Scientist: This site on a bacterial O-acetyl-ADP-ribose deacetylase is mostly loop, with glycines and their polar backbone lying beside hydrophobic side chains and a few charges. How does a helical minibinder satisfy a surface that is both greasy and polar?

The target is: MAQVLASYRRPDGRVLEAVRGDITEEETDVIVNAANERLAHGGGVAGAIVRRGGREIQEESDRWVREHGPVPTGEAAITGAGRLRARHVVHAVGPRWGMGDEETLLARAVRSALERADEVGARSVAIPAISTGIFGFPKADGVRIIVRAVQEYLDAHPRSAISVLRLCDRDAETAELFAETLKALASPSG

The starting binder, of 84 residues, is: SDNYSPFSRENKERVREVHREFYEIYERYMGRKGRAARREALRELRRILRRALKQIDPNSPEGRRVRRYIKRLFRDHVDAIEDQ

The predicted pose of the binder on its target:
């Protein structure tokens, strides 16, 4: 069962939550996958999504890449969610640590993911700590960039249907970092 | 403050190099799987880890944090290989 560690209600009423849990069990309209450019879902969150949701997610991903080429770093593609409770999976491709421009690319991947979610009218989205697994982005920095990118997206899109955004990770350290970051938003510096 | 990194620039570069080495091993394994390939990949990951830890001061506060991060990154790559 997912555990909400912190919740932040924005002035516009939209809610961010830090969650420790298995993103494949989220009931949000969209879950975001931490994907690679080939959408080859082998390990980590991507592997779990295919294991729990079914091979049709990988088959749709392969078809997408065959038709459009690899998903560039900083971009996202969308598929159905197979047997997952979510209705869609958005496959966001974050940077690998060491490639250069990683902070900009991570923020861009988050924005791309939310754009894909808005295209399907999602009211709720679950996002993991993109790039902080085998892609190697340091967790504390990555978490702060992701939360800031979410905030900037919502600020720039007042008409977005997204009203709940869950920052969800199984890793306790990562989930706690999301929670600390959200608590800092609720207690502005002073 | 927009400071994203708890690590100094020098240590961020060290982590980037170690990660590049880990990721290359993972990518090679994903291109050729099997029990022998997995054992080889895990041995190489351990070798890289040991070398990297020797290069980072275990007695400074930042050195301890960097070493802990590298150990976590190692475990992430081991887990990714073993989930195959």
């Amino acid at each position: 069962m997912a555990q909400v560690l912190a919740s932040y209600r924005r002035p516009d009423g939209r809610v961010l939550e830090a969650v420790r849990g298995d993103i494949t069990e989220e009931e949000t309209d969209v879950i975001v996958n931490a994907a690679n450019e080939r959408l080859a879902h082998g390990g980590g969150v991507a592997g779990a999504i295919v294991r729990r949701g079914g091979r049709e997610i990988q088959e749709e991903s392969d078809r997408w890449v065959r038709e459009h080429g690899p998903v560039p770093t900083g971009e996202a593609a969308i598929t159905g969610a197979g047997r997952l409770r979510a209705r869609h999976v958005v496959h966001a491709v974050g940077p690998r640590w060491g490639m250069g421009d990683e902070e900009t690319l991570l923020a861009r991947a988050v924005r791309s993911a939310l754009e894909r979610a808005d295209e399907v009218g999602a009211r709720s989205v679950a996002i993991p700590a993109i790039s902080t697994g085998i892609f190697g982005f340091p967790k504390a920095d990555g978490v702060r960039i992701i939360v800031r990118a979410v905030q900037e997206y919502l600020d720039a899109h007042p008409r977005s249907a997204i009203s709940v955004l869950r920052l969800c990770d199984r890793d306790a350290e990562t989930a706690e970092l999301f929670a600390e970051t959200l608590k800092a938003l609720a207690s502005p510096s002073g | 403050s927009d400071n994203y990194s708890p690590f100094s620039r020098e240590n961020k570069e060290r982590v980037r190099e170690v990660h590049r080495e880990f990721y290359e091993i993972y990518e090679r394994y994903m291109g050729r799987k099997g029990r022998a390939a997995r054992r080889e990949a895990l041995r190489e990951l351990r070798r890289i880890l040991r070398r990297a830890l020797k290069q980072i001061d275990p007695n400074s506060p930042e050195g301890r944090r960097v070493r802990r991060y590298i150990k976590r990154l190692f475990r992430d790559h081991v887990d990714a290989i073993e989930d195959q």

Colleague: We can judge each edit against the incumbent, the best design so far. All structures and binding outcomes here are computed predictions, not measurements.

Scientist: How would aspartate in place of the binder's Arg16 change the interaction with the target?

Colleague: It is predicted to weaken it. Arg16, in the first helix, lies against the target's Trp97 and Gly98 and forms a salt bridge with Glu102. The variant has no reliable modelled placement, but aspartate is shorter and negative, so it plausibly loses the packing and repels the glutamate.

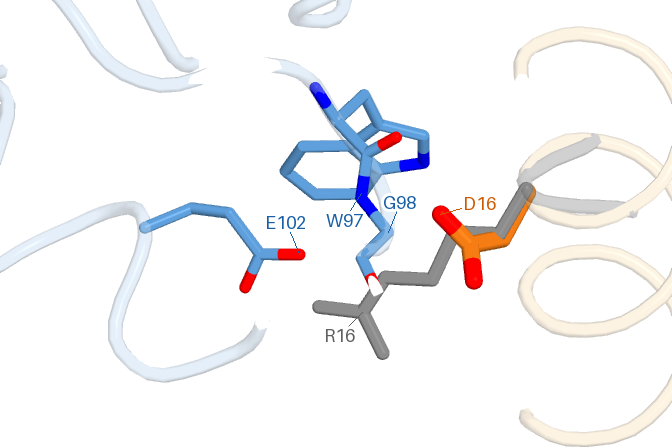
Aspartate in place of Arg16, overlaid on the earlier pose, with the old side chain gray, the new one orange, and target residues Trp97, Gly98 and Glu102 blue. Here and below, any dashes link polar atoms that lie close in one sampled model; some don't hold up in repeat predictions, and the text doesn't count them.

Scientist: Would arginine in place of the binder's Tyr4 compromise its hold?

Colleague: Yes, the predicted hold loosens. Tyr4, in the opening loop, rests against the target's Asp141. Arginine might seem a natural partner for that acid, yet the variant cannot be placed with confidence. Perhaps a long, charged chain suits the wider surroundings poorly.

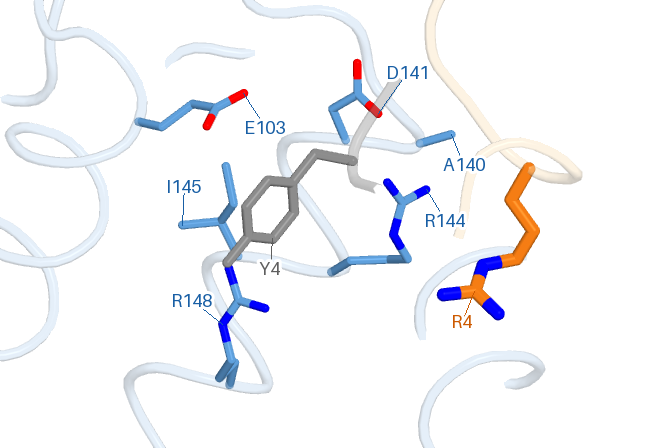
Arginine in place of Tyr4, overlaid on the earlier pose, near target residues including Asp141, Arg144 and Arg148.

Scientist: Would asparagine in place of His19 be a step backward for this binder?

Colleague: No, the prediction is more like standing still, so the incumbent stays. His19, in the first helix, hydrogen-bonds to the target backbone at Trp97, Ile134 and Phe135, and touches Ile134, Phe135 and Gly136. Asparagine gives up the packing but keeps the bonds to Trp97 and Phe135, which may be enough.

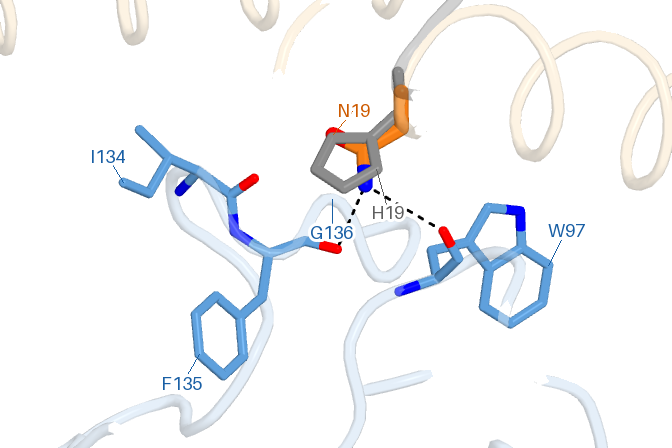
Asparagine in place of His19, with target residues Trp97, Ile134, Phe135 and Gly136.

Scientist: What would valine in place of the binder's Tyr4 do to the interaction?

Colleague: It is expected to change little. The loop residue trades contact with the target's Asp141 for Trp97 and Pro138. Unlike arginine, a small hydrophobic side chain apparently finds an adequate alternative on that nonpolar patch.

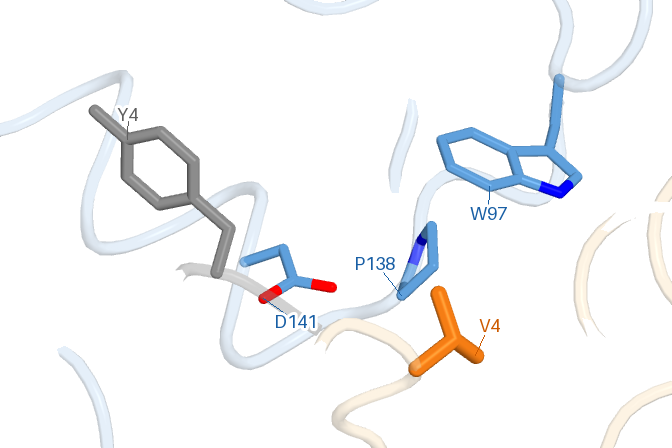
Valine in place of Tyr4, with the old binder overlaid on the new pose, near target residues Trp97, Pro138 and Asp141.

Scientist: Is tyrosine in place of the binder's Arg72 likely to compromise the hold?

Colleague: Yes, according to the prediction. Arg72, in the third helix, makes a salt bridge with the target's Glu173. Tyrosine removes the charge and adds a rigid ring. Either could matter, and no dependable pose emerges to tell them apart.

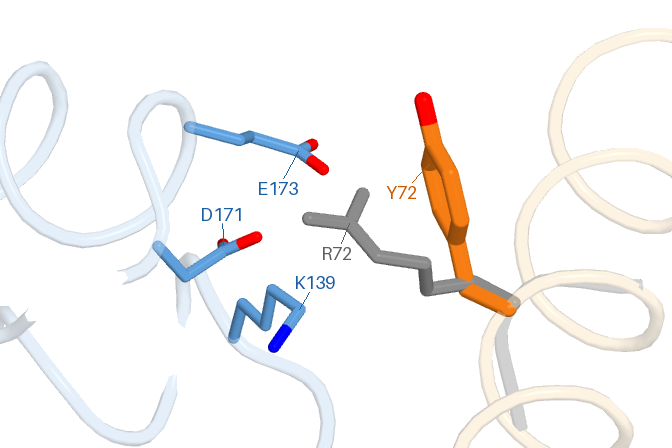
Tyrosine in place of Arg72, overlaid on the earlier pose, near target residues Lys139, Asp171 and Glu173.

Scientist: Would arginine in place of Met30 set the binder back?

Colleague: No, predicted binding stays about level. Met30, in the first helix, touches the target's Gly42. With arginine the binder shifts, and the new charge sits near the target's Arg38. That looks unfavorable, so the contacts don't explain the tolerance.

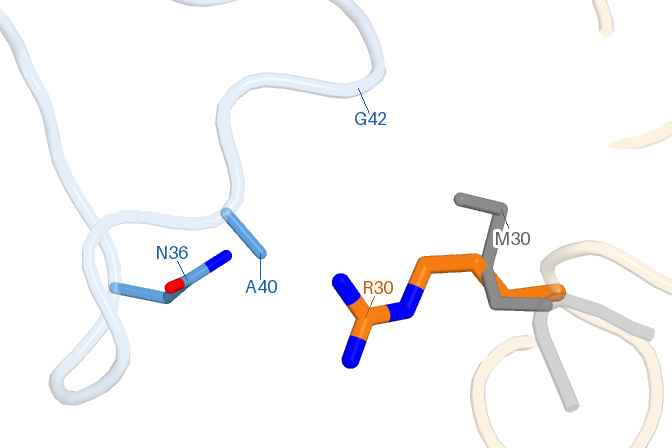
Arginine in place of Met30, with target residues Asn36, Ala40 and Gly42.

Scientist: How would lysine in place of the binder's Arg72 alter the interaction?

Colleague: Hardly at all, as modelled. The salt bridge to the target's Glu173 disappears, and lysine sits near the target's like-charged Lys139. The bridge therefore seems dispensable, and tyrosine's trouble may have been its shape or its lack of charge. The starting design remains the incumbent.

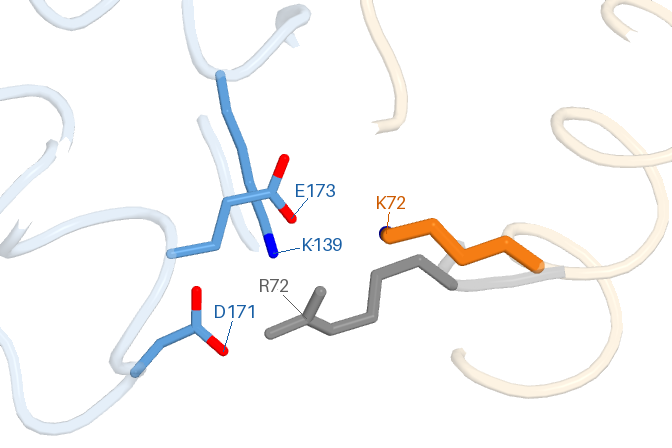
Lysine in place of Arg72, with target residues Lys139, Asp171 and Glu173.

Scientist: Would serine in place of His19 loosen the binder's hold?

Colleague: Unlikely; the computed hold is about the same. Serine keeps the hydrogen bond to the backbone of the target's Trp97 and nestles against that residue, but loses histidine's contacts from Ile134 to Gly136. Asparagine keeps that bond too, hinting that a polar group matters more than the ring.

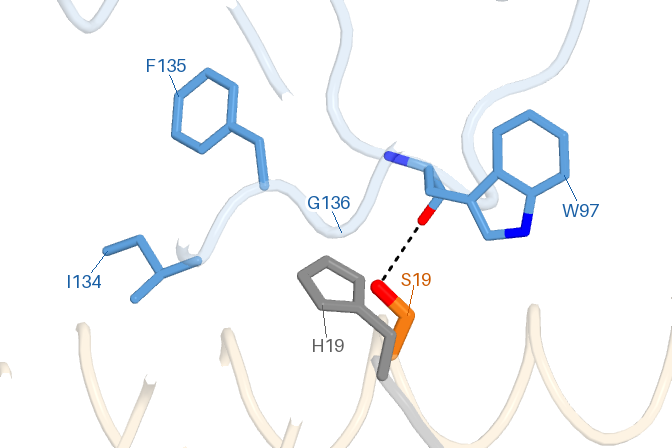
Serine in place of His19, with target residues Trp97, Ile134, Phe135 and Gly136.

Scientist: Would lysine in place of His77 be a step backward for the binder?

Colleague: No, it is a large predicted step forward, and this becomes the incumbent. His77, in the third helix, leans on the target's Ile134. Lysine preserves that contact and adds a hydrogen bond to the Ile134 backbone, probably because its flexible hydrocarbon stem can pack while its amine reaches the carbonyl. Elsewhere, the binder's Arg20 gains a bond to the target backbone at Gly98, while His19 loses its bond to Phe135, so the benefit may not be purely local.

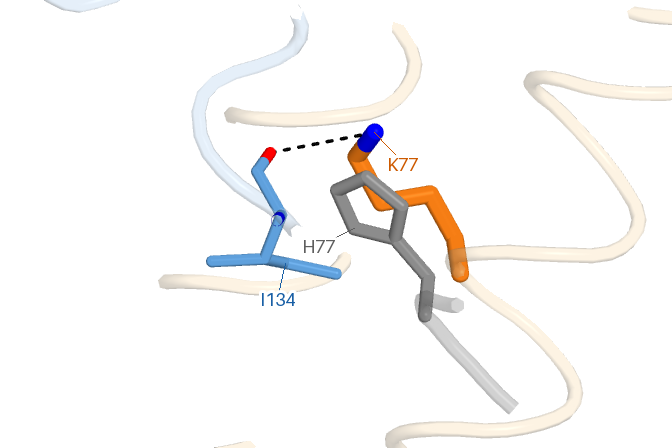
Lysine in place of His77, with target residue Ile134.

Scientist: How would phenylalanine in place of the binder's Tyr26 affect the interaction?

Colleague: It would weaken the modelled interaction. Either ring, on the first helix, meets the target's Ile134, but without the hydroxyl the binder shifts. Its Lys12 gains salt bridges to the target's Glu103 and Asp141, and its Arg16 meets Gly98, while its Tyr4 leaves the target's Trp97 and Pro138, where it sits in the incumbent. That loss may outweigh the gains, though the hydroxyl's role is unclear.

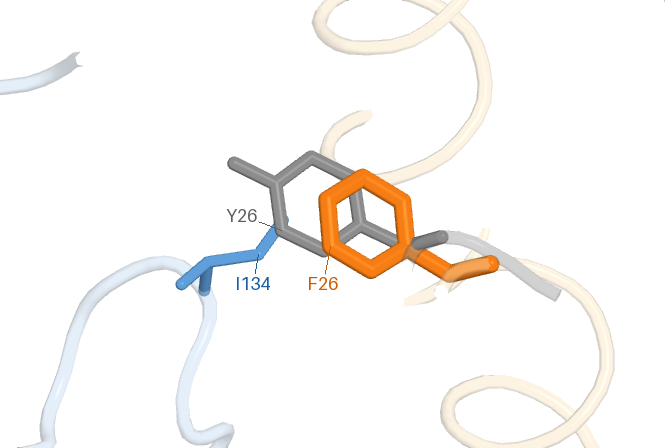
Phenylalanine in place of Tyr26, with target residue Ile134.

Scientist: Would valine in place of Ile56 compromise the binder's grip?

Colleague: Unlikely; the predicted grip is much the same. Neither side chain at this loop position has lasting contact with the target. The binder's His19 stops touching the target's Phe135, at no evident cost, and the incumbent stands.

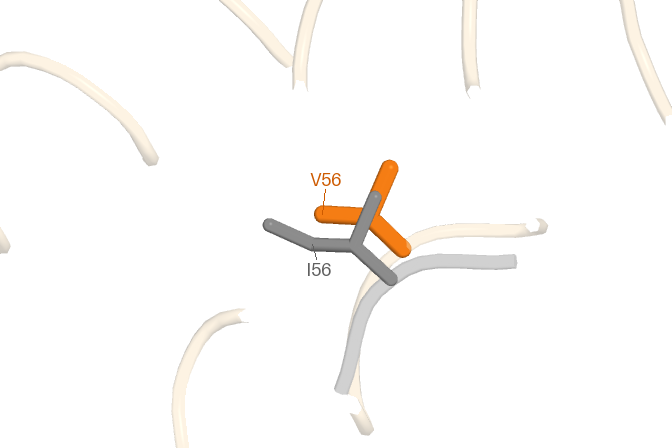
Valine in place of Ile56, with no target residue close enough to draw.

Scientist: With Lys77 now present, would asparagine in place of His19 set the binder back?

Colleague: No, predicted binding improves, and the edit joins the incumbent. Here histidine bonds to the target backbone at Trp97 and Ile134 and lies against Trp97, Phe135 and Gly136. Asparagine sheds that packing and bonds to the backbone at Trp97 and Phe135, a task suited to its amide. The binder's Tyr4 also gains a hydrogen bond to Trp97, and its Arg16 settles against the target's Gly98. The same edit is neutral in the earlier trial, so its value appears to depend on Lys77, perhaps because it restores the Phe135 bond.

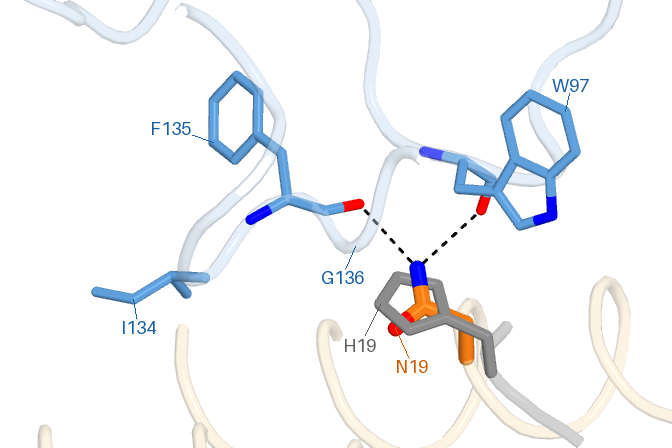
Asparagine in place of His19, beside target residues Trp97, Ile134, Phe135 and Gly136.

Scientist: How would alanine in place of the binder's Arg65 change the interaction?

Colleague: No real change is predicted, so the edit isn't kept. Neither residue at this third-helix position engages the target steadily, which probably explains the indifference.

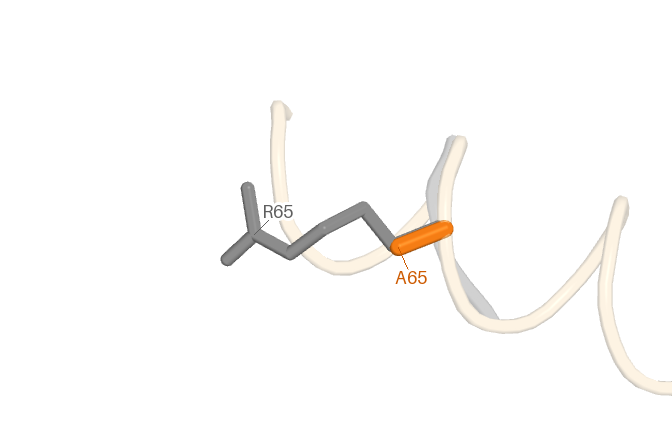
Alanine in place of Arg65, with no target residue near enough to show.

Scientist: Would glutamine in place of Arg9 compromise the binder's hold?

Colleague: Yes, the computed hold weakens. Neither residue, early in the first helix, keeps contact with the target, yet the pose moves. The binder's Tyr4 leaves the target's Trp97 and Pro138 for Leu177, while the binder's Pro6 and Phe7 meet the target's Arg144 and Pro138, respectively. Arg9 may help position the opening loop indirectly.

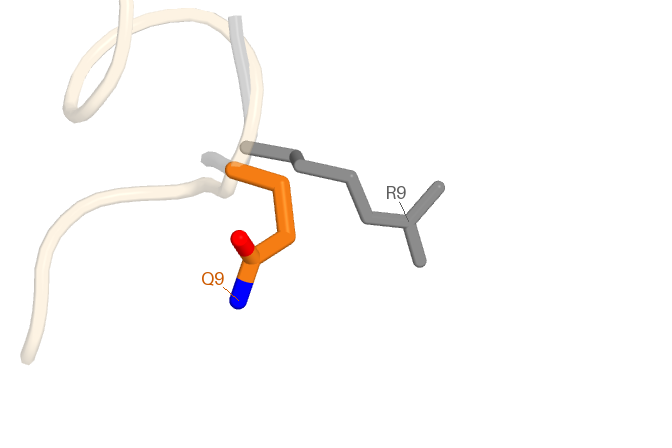
Glutamine in place of Arg9, with the old binder overlaid on the new pose and no target residue close enough to draw.

Scientist: Is arginine in place of Lys71 a step backward for the binder?

Colleague: Yes, predicted binding worsens. This third-helix position has no persistent target contact either way, but the binder repositions. Its Arg16 gains packing with the target's Glu102, and its Tyr69 engages the target's Gly136 backbone and Pro138. Meanwhile its Tyr4 loses the target's Trp97, and its Ala80 loses Ile134. Those losses may be the cost, though the contacts don't explain why so mild an edit moves the pose.

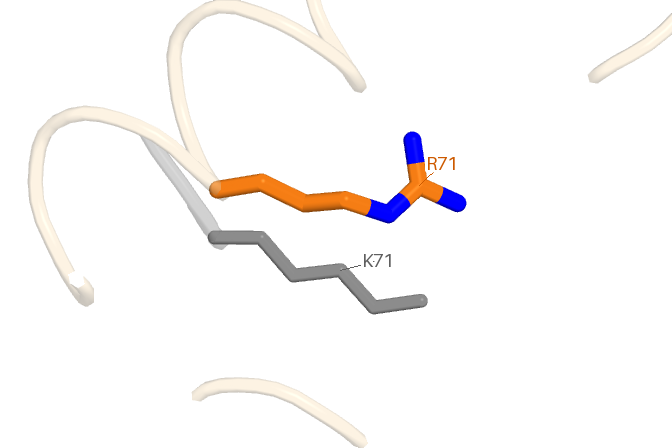
Arginine in place of Lys71, with no target residue near enough to show.

Scientist: What would valine in place of the binder's Asn19 do to the interaction?

Colleague: It is predicted to weaken it greatly. Asparagine bonds to the target backbone at Trp97 and Phe135, whereas the valine variant has no trustworthy pose. Histidine, serine and asparagine all offer side-chain hydrogen bonds. Branched, nonpolar valine cannot, and presumably leaves that backbone unsatisfied.

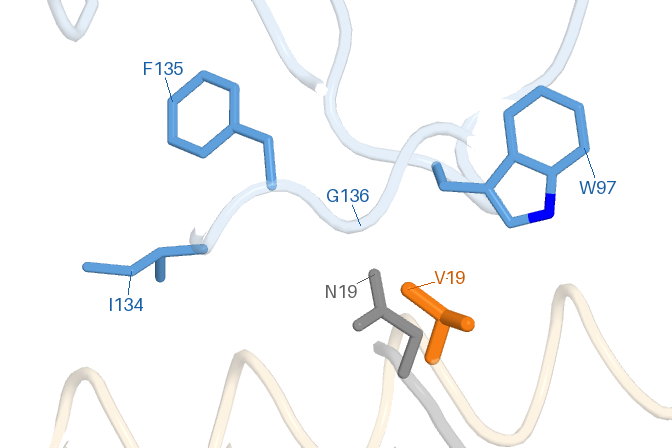
Valine in place of Asn19, with target residues Trp97, Ile134, Phe135 and Gly136.

Scientist: Which design comes out best overall?

Colleague: The one with lysine in place of His77 and asparagine in place of His19. Its predicted binding is far better than the starting design's, and its interface is confidently modelled.

Its sequence is: SDNYSPFSRENKERVREVNREFYEIYERYMGRKGRAARREALRELRRILRRALKQIDPNSPEGRRVRRYIKRLFRDKVDAIEDQ

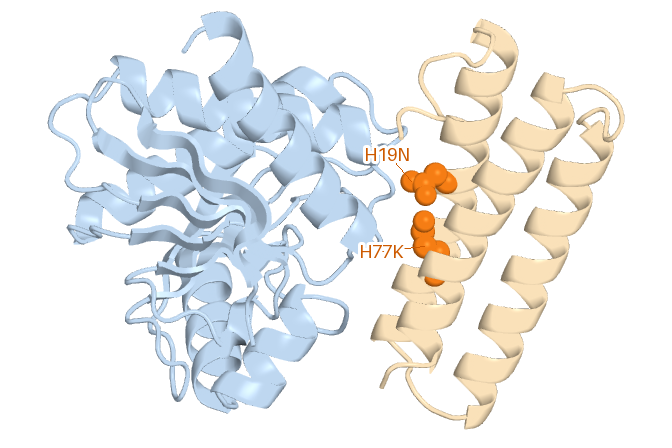
The whole final complex, with the target pale blue, the binder pale orange, and the changed side chains, Asn19 and Lys77, as orange spheres.

Scientist: So what does this target want from a binder?

Colleague: The predictions favor hydrogen bonds to its loop backbone, surrounded by hydrophobic packing. The binder's Lys77, Asn19 and Arg20 supply the bonds: a long donor for the target's Ile134, a compact amide for Trp97 and Phe135, and another long donor for Gly98. The binder's Tyr23, Tyr26 and Ala80 gather around Ile134, with Tyr23 also covering the target's Arg96 and Phe135. The binder's Arg16 provides length and positive charge beside the target's Trp97 and Glu102, while its Tyr4 rests on Trp97 and Pro138.

On the binder, the predictions disfavor valine at 19 above all, along with aspartate at 16, arginine at 4, tyrosine at 72 and removing the hydroxyl at 26. They also favor keeping Arg9 and Lys71. Neither touches the target steadily, but the edits tried there displace Tyr4 from the target's Trp97 and weaken the modelled binding.